# Mutating a nanobody against a Rhizobium LuxR-family regulator

The surface this nanobody covers on its target, a LuxR-family transcriptional regulator from Rhizobium, includes two strands joined by a phenylalanine-bearing turn, an alanine-rich helix face and neighbouring loops. All structures and outcomes here are computed rather than measured, so every verdict on binding is a prediction, not an experimental result.

Target sequence: MHGSSLFDRLIDATVAAANEHSLKTALSDVARAHGFERFAYLNLHTAKSFAVSTYQKEWQSLYFSRSYMAIDPVVTAAKRLRRAFRWSADFERRRADDGIKEFYDTAAEFGIRSGLSIPIWTGFGQFAILTLASARHLETSGPDDLDTVGAAGAAALIHARLQGTTTPTQRPDFIFSDREALCLRWAAEGLPMHSIADVTGLTYHTVRWDLDRVKAKLGVYTQKQAVAVASRFGLI

Starting nanobody: QLQLVESGGGLVQAGGSMRLSCAASGTPILVSMGWHRQAPGKQRELVAKIFLGTLFYDDSVKGRFTISRDNTKNTVYLQMNSLKVEDTAVYYCAARRSLFDEKDYWGQGTQVTVSS

The two are predicted to dock like this:
């Protein structure tokens, strides 16, 4: 088992990419390494929806020309579940009406038969979906063991990179104590908490407490997310 | 707890400019801050936001409005240029302190009126 999850690798790709083109390429490479040939980011805005994807252009054109967003069962499920989920067209179409069956059959012609979808609720009425898709007829992996917190963090960072214009923000002063900053800088080197404790001479519990405070100040939930956000603001 | 205080609204002639400010209490908000507006009889709509340092604008204001932030003052600004009568609304500051927090924080609003 490799040492990084899919979502950790998506975050790393998002942080490292210099522009939208390299980001798209890096996300595609991470997705393929995890068994997904395609990805799509779909932004659902009441005035104008758009997509960034490795899906075939013909499928994208068909999707929008036929207003498939209104009936797409993946979109419907994303709004309902509000968390990352796996899906399989063959399993879902068994219970679907004829219109939904036709959607799945058409998508399969373009190599979209199964996937992992992550809704992105960024507040203020904004909704988007990141989907990693496969042409294979696959069952979902066993019991639901998805890291929904990690998935949400990855999707939020991807969302931030795909539509907006990055501008320099003024670096916050004095947001972290010296000890918090020390722990965060070692975390950014990739050290787990026990290793940070060893190199700093702090107890494991002190390292955990400091990193929990860092995560709270940054408004994130994981060490990987904290490193990514702090790097984005030049705090490390 | 978190309080957002807008300022800078008022009356302006079409084609004019205006700058709104929104000061947030407490520690800096890094996840998201932004502006919404609500015209009489209409639903509240997004104008602009900063999300994880990235700027997003509604199409109706692109090129005319600029959102910016001063983290040392925990304040977000909306510079509004080339104002149109259609921009007349109550403008609300909004913030989200935590990634995926269900709670959005809102200011009380400031009126912007654009006369022809």
């Amino acid at each position: 088992m490799h040492g990084s999850s899919l979502f950790d690798r998506l975050i790393d790709a998002t942080v490292a990419a210099a522009n939208e083109h390299s980001l798209k390429t890096a996300l595609s490479d991470v997705a393929r390494a995890h068994g997904f040939e395609r990805f799509a980011y779909l932004n659902l805005h009441t005035a104008k929806s758009f997509a960034v994807s490795t899906y075939q252009k013909e499928w994208q054109s068909l999707y929008f020309s036929r207003s498939y967003m209104a009936i797409d069962p993946v979109v419907t499920a994303a709004k309902r579940l509000r968390r990352a989920f796996r899906w399989s067209a063959d399993f879902e179409r068994r219970r679907a009406d004829d219109g939904i069956k036709e959607f799945y059959d058409t998508a399969a012609e373009f190599g979209i038969r199964s996937g992992l979808s992550i809704p992105i609720w960024t507040g203020f009425g904004q909704f988007a979906i990141l989907t990693l898709a496969s042409a294979r007829h696959l069952e979902t992996s066993g019991p639901d063991d998805l890291d929904t917190v990690g998935a949400a963090g990855a999707a939020a960072l991807i969302h931030a990179r795909l539509q907006g214009t990055t501008t320099p923000t003024q670096r916050p002063d004095f947001i972290f104590s010296d000890r918090e900053a020390l722990c965060l800088r070692w975390a950014a080197e990739g050290l787990p908490m026990h290793s940070i404790a060893d190199v700093t001479g702090l107890t494991y519990h002190t390292v955990r407490w400091d990193l929990d405070r860092v995560k709270a100040k940054l408004g994130v939930y994981t060490q990987k997310q904290a490193v990514a956000v702090a790097s984005r603001f030049g705090l490390i | 707890q978190l309080q957002l205080v807008e300022s800078g609204g008022g009356l302006v002639q079409a084609g004019g400019s205006m700058r709104l400010s929104c000061a947030a209490s407490g520690t800096p908000i890094l996840v998201s801050m932004g502006w919404h507006r609500q015209a009489p009889g209409k639903q509240r709509e997004l104008v602009a936001k900063i999300f994880l340092g990235t700027l997003f604008y509604d199409d109706s204001v692109k090129g005319r409005f600029t959102i910016s932030r001063d983290n040392t003052k925990n304040t977000v600004y909306l510079q509004m240029n080339s104002l149109k009568v259609e921009d007349t609304a109550v403008y609300y500051c909004a913030a989200r302190r935590s990634l995926f927090d269900e709670k959005d924080y809102w200011g009380q609003g400031t009126q912007v009126t654009v006369s022809s």

Numbering runs sequentially along each chain, without an antibody scheme. Target residues are labelled as such, and all others belong to the nanobody. Each step is compared with the parent sequence, the best design up to that point.

## Step 1: p.Pro28Ser

The p.Pro28Ser variant ranks far lower than the parent sequence. Pro28, in CDR1, has no stable contact with the target, yet the serine variant cannot be placed reliably. Contacts do not explain this, though proline's rigid ring may help shape the loop.

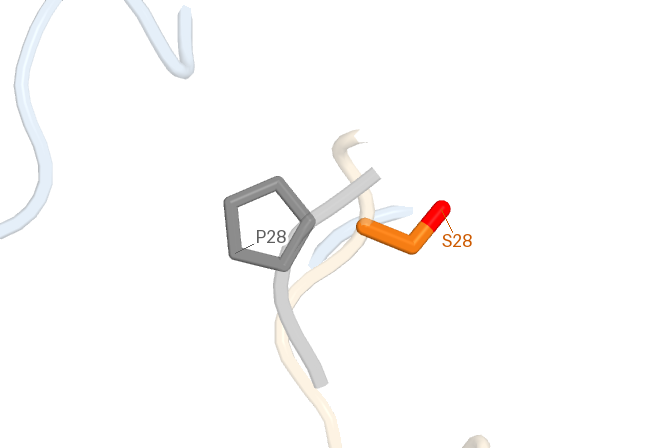
Here p.Pro28Ser is overlaid on the parent pose, with the old side chain gray and the new one orange; target residues, blue in other close-ups, are too distant to draw. Throughout, dashed lines are the polar contacts of just the one model drawn; the text follows the consensus of the predictions, so the two can differ.

## Step 2: p.Leu30Val + p.Phe51Met

Together, p.Leu30Val + p.Phe51Met are predicted to be strongly deleterious. Leu30 in CDR1 rests against target Ile175 and Phe233, while Phe51 in CDR2 covers target Thr122, Ala156, His159 and Ala160. The variant's position is uncertain. A shorter valine and a flexible methionine may fill these sites poorly, but their effects cannot be separated.

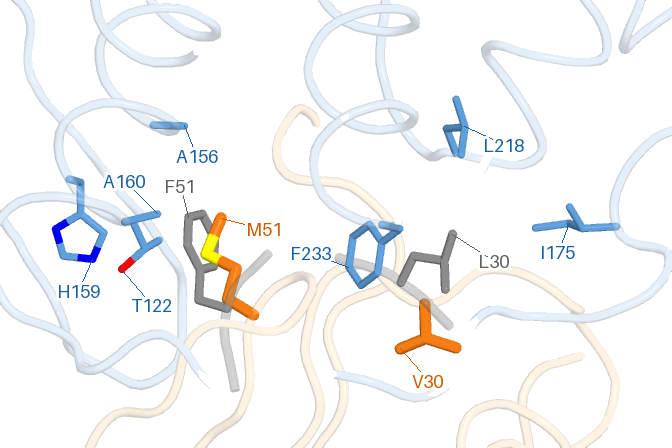
The p.Leu30Val + p.Phe51Met variant is laid onto the parent pose near target Thr122, Ala156, His159, Ile175 and Phe233.

## Step 3: p.Thr54Leu

By the score, p.Thr54Leu is far inferior. Thr54 in CDR2 touches target Ala160 and Gly164, and hydrogen-bonds to target Arg232 and the backbone of target Ala160. Leucine removes the hydroxyl and adds bulk close to the helix, either of which could explain why no dependable pose emerges.

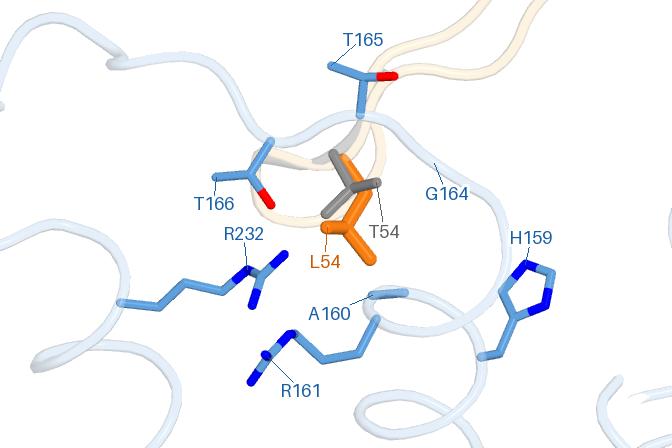
An overlay on the parent pose shows p.Thr54Leu beside target Ala160, Gly164 and Arg232.

## Step 4: p.Ser32Ala + p.Phe56His

The pair p.Ser32Ala + p.Phe56His ranks higher, and both mutations enter the parent sequence. In CDR1, Ser32 only grazes target Phe124, whereas Ala32 packs against it. In CDR2, Phe56 lies against target His159, Gln163 and Gly164; His56 concentrates on target Gln163 and adds a hydrogen bond to it.

A methyl group plausibly suits the aromatic ring, and an imidazole suits the amide, though neither mutation is tested alone. Elsewhere, Pro28 reaches target Phe174, Lys49 meets target Phe124 and Leu52 meets target Ala160. Leu30 lets go of target Ile175, and Trp106 of target Phe124.

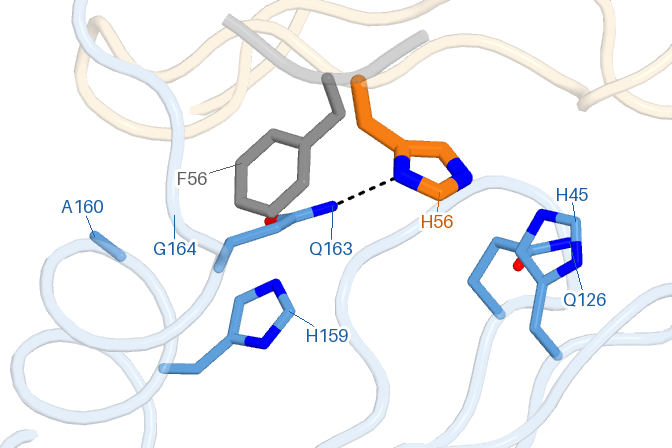
The p.Phe56His site is shown with target His159, Gln163 and Gly164.

## Step 5: p.Val31His + p.His56Tyr

With p.Val31His + p.His56Tyr, the design is inferior by the score. Val31 in CDR1 touches target Gly219, while His31 instead lies against target Leu218 and hydrogen-bonds to its backbone. Tyr56 gives up target Gln163 for packing on target His45. Pro28 and Leu30 lose target Phe174 and Phe233 respectively, and framework Asn71 loses its bond to the backbone of target Gln170. The new contacts apparently fail to repay these losses.

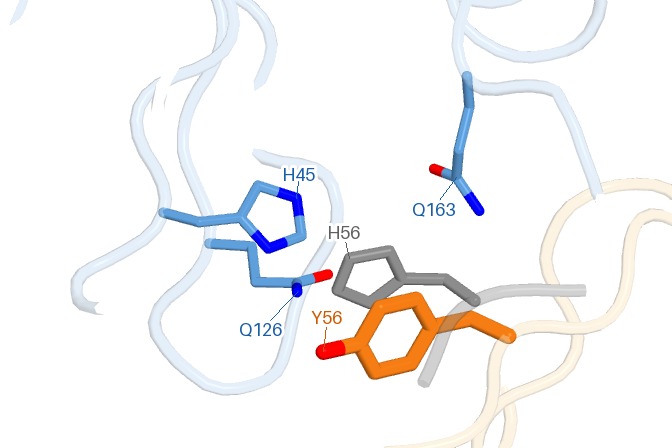
Target His45, Gln126 and Gln163 appear around p.His56Tyr.

## Step 6: p.Phe51Leu + p.Phe100Leu

The double mutation p.Phe51Leu + p.Phe100Leu ranks far lower. Both parent rings lie on the helix face, Phe51 around target Ala156 and Ala160, and Phe100 of CDR3 on target Val149 and Ala152, with target Tyr221 alongside. The variant has no trustworthy pose. Small helix residues leave room for broad rings, and leucines may cover too little of that surface.

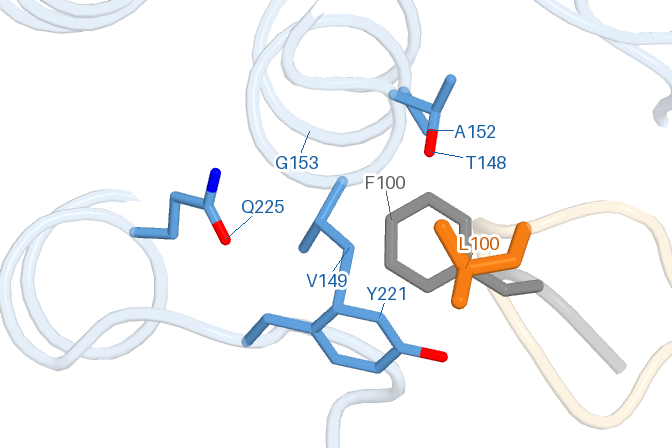
The p.Phe100Leu site is drawn with target Val149, Ala152 and Tyr221.

## Step 7: p.Ala94Val + p.Asp104Phe

The prediction for p.Ala94Val + p.Asp104Phe is strongly deleterious. Both CDR3 residues touch target Phe124 in the parent, and Asp104 also hydrogen-bonds to its backbone. The variant's placement is unresolved. Larger side chains may crowd the turn, and a phenyl ring cannot replace aspartate's hydrogen bond.

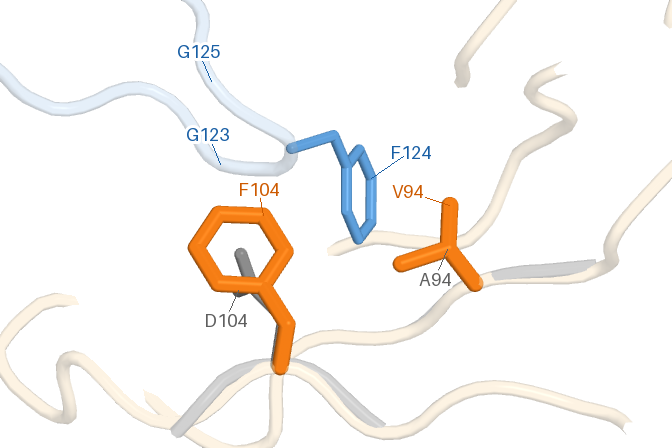
The p.Ala94Val + p.Asp104Phe variant is superimposed on the parent pose by target Gly123, Phe124 and Gly125.

## Step 8: p.Leu55Pro + p.Leu99Phe

Combining p.Leu55Pro + p.Leu99Phe gives a design far inferior by the score. Leu55 in CDR2 contacts target Thr167. Leu99 in CDR3 sits against target Ala156 and Val220 and pairs its backbone with that of target Gly219. No reliable complex is modelled afterwards, perhaps because proline distorts CDR2 or because phenylalanine fits the leucine's niche badly.

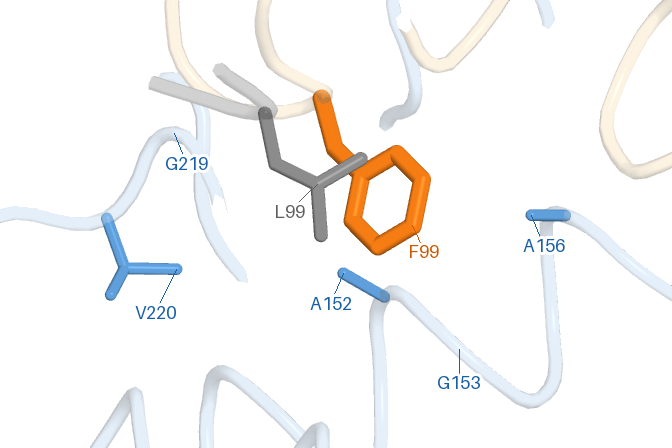
Target Ala156, Gly219 and Val220 are shown near p.Leu99Phe.

## Step 9: p.Phe51Trp + p.His56Gln

The p.Phe51Trp + p.His56Gln variant ranks lower. Its pose is too uncertain to assign new contacts. Tryptophan may be too large for the space Phe51 occupies between target Thr122 and the helix. Glutamine can form hydrogen bonds, but need not reproduce the one from His56 to target Gln163.

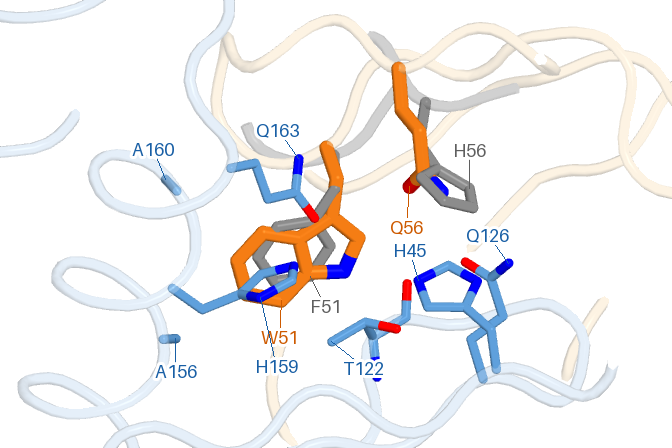
Both sites of p.Phe51Trp + p.His56Gln appear with target Thr122, Ala156, His159 and Gln163.

## Step 10: p.Leu52Trp + p.Arg96Trp

Introducing p.Leu52Trp + p.Arg96Trp is predicted to be highly deleterious. Leu52 in CDR2 nestles among target Leu157, Ala160 and Val229, with its backbone bonded to target Arg232. Arg96 in CDR3 hydrogen-bonds to the backbone of target Trp121. The variant finds no convincing placement, suggesting that at least one bulky indole is hard to accommodate.

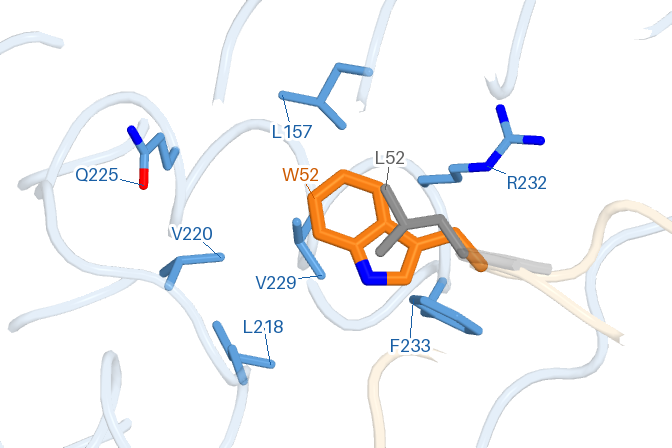
On the parent pose, p.Leu52Trp is overlaid among target Leu157, Val229 and Arg232.

## Step 11: p.Pro28Arg + p.Phe100Tyr

With p.Pro28Arg + p.Phe100Tyr, the nanobody ranks much lower. In the parent, Pro28 touches target Phe174, and Phe100 lies against target Val149, Ala152 and Tyr221. The new contacts cannot be modelled with confidence. Arginine may loosen CDR1, and tyrosine's hydroxyl may be unwelcome on a mostly nonpolar patch.

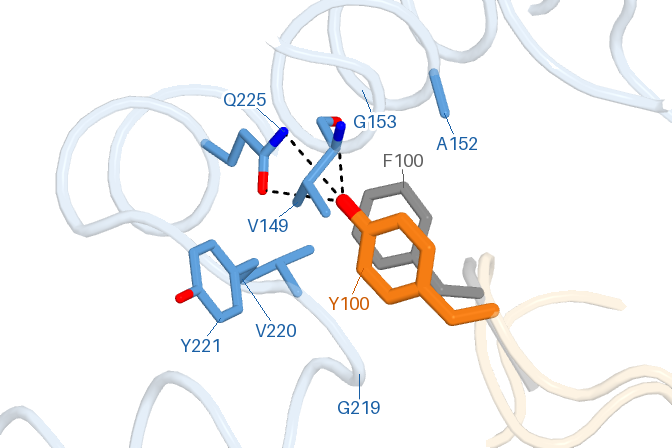
This view shows p.Phe100Tyr with target Val149, Ala152 and Tyr221.

## Step 12: p.Arg96His

By the score, p.Arg96His is far superior, and it joins the parent sequence. Like arginine, His96 hydrogen-bonds to the backbone of target Trp121, but it also packs along target Trp121, Thr122 and Gly123.

The nanobody settles into a different pose. Lys49 gains a bond to the backbone of target Gly123, while Leu99 touches target Ile120 and pairs backbone to backbone with target Trp121. Pro28, Leu30 and Val31 release target Phe174, Phe233 and Gly219 respectively. The compact ring probably lets CDR3 lie closer along the strand, which seems to outweigh the lost CDR1 contacts.

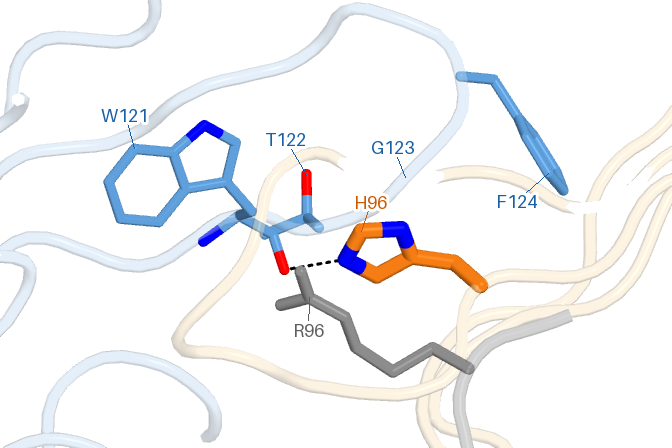
Target Trp121, Thr122, Gly123 and Phe124 are drawn alongside p.Arg96His.

## Step 13: p.Leu30Pro + p.Asp104Tyr

Against the new parent sequence, p.Leu30Pro + p.Asp104Tyr ranks far lower. Position 30 has no lasting target contact before or after. Tyr104 still touches target Phe124 but lacks aspartate's bond to its backbone. As the nanobody moves, His96 switches its hydrogen bond from the backbone of target Trp121 to that of target Phe124, Lys49 loses its bond to target Gly123, and Thr54 leaves target Gly164. Asp104 may keep the interface aligned, although proline could also disturb CDR1.

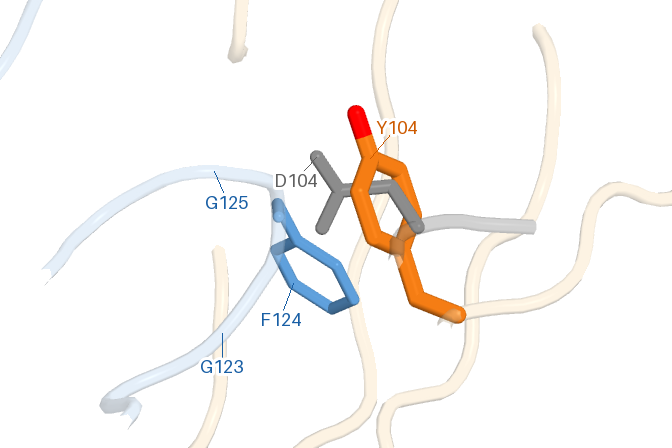
The p.Asp104Tyr site is shown beside target Gly123, Phe124 and Gly125.

## Step 14: p.Thr54Val

The mutation p.Thr54Val is predicted to be neutral and is not retained. In this parent, Thr54 simply touches target Gly164, and Val54 instead contacts target Ala160 and Pro168. A similarly sized side chain appears to trade one packing arrangement for another. This suggests that leucine's bulk matters in step 3, although that parent also uses Thr54 for hydrogen bonds.

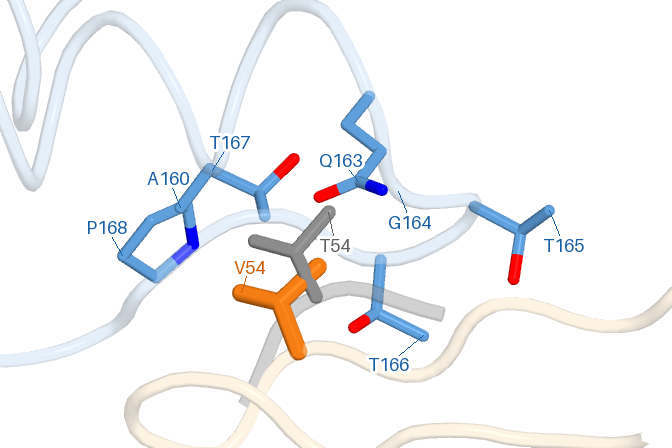
Target Ala160, Gly164 and Pro168 appear near p.Thr54Val.

## Step 15: p.Leu30Arg

The p.Leu30Arg variant ranks about level with the parent sequence, which stays unchanged. The pose moves, but neither leucine nor arginine holds a steady contact. Position 30 probably tolerates a charge because it now lies outside the interface.

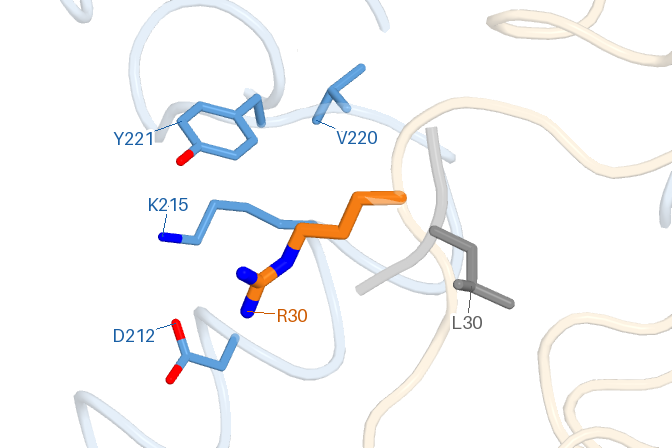
For p.Leu30Arg, the parent nanobody is laid onto the new pose near target Asp212, Lys215, Val220 and Tyr221.

## Step 16: p.Gly34Asp + p.Asp104Gly

The combination p.Gly34Asp + p.Asp104Gly is far inferior by the score. Gly34 in CDR1 just brushes target Phe124, which Asp104 holds through packing and a bond to its backbone. The variant yields no credible pose. Aspartate at position 34 may push a charge against the ring, while glycine at position 104 removes the side chain altogether.

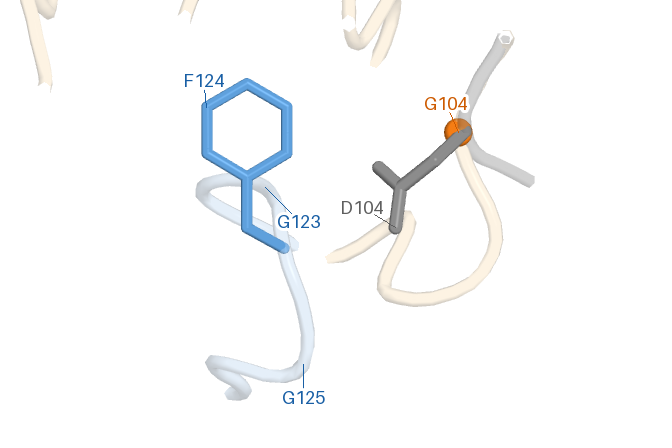
The parent pose carries an overlay of p.Asp104Gly beside target Gly123, Phe124 and Gly125.

## The design with p.Ser32Ala + p.Phe56His + p.Arg96His

The best design overall carries p.Ser32Ala + p.Phe56His + p.Arg96His. It ranks far higher than the starting nanobody, and its interface is predicted with confidence.

Final sequence: QLQLVESGGGLVQAGGSMRLSCAASGTPILVAMGWHRQAPGKQRELVAKIFLGTLHYDDSVKGRFTISRDNTKNTVYLQMNSLKVEDTAVYYCAAHRSLFDEKDYWGQGTQVTVSS

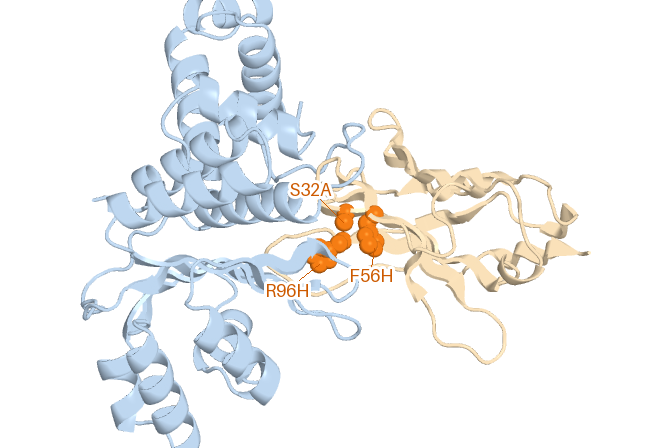
The whole final complex shows the target in pale blue and the nanobody in pale orange, with the side chains of Ala32, His56 and His96 as orange spheres.

## What this target wants from a binder

The predictions favor a close fit along the target's strand and turn from Ile120 to Phe124. The clearest evidence is for a compact, hydrogen-bonding histidine at position 96, with Lys49, Leu99 and Asp104 also bonding to the target backbone. Around target Phe124, the favored design keeps small alanines at positions 32 and 94, beside framework His36.

On the helix face, the models prefer phenylalanine at positions 51 and 100 and leucine at 52 and 99, while Asp101 adds a salt bridge to target Arg82. Position 54 accepts threonine or valine, and position 30 accepts leucine or arginine once outside the interface. His56 is not among the final contacts, so its contribution remains uncertain.

The predictions disfavor replacing Pro28 or Asp104, resizing the hydrophobic residues on the helix, and adding bulk or charge around target Phe124. Most of these cautions come from paired mutations, so they apply more firmly to the combinations than to any single residue.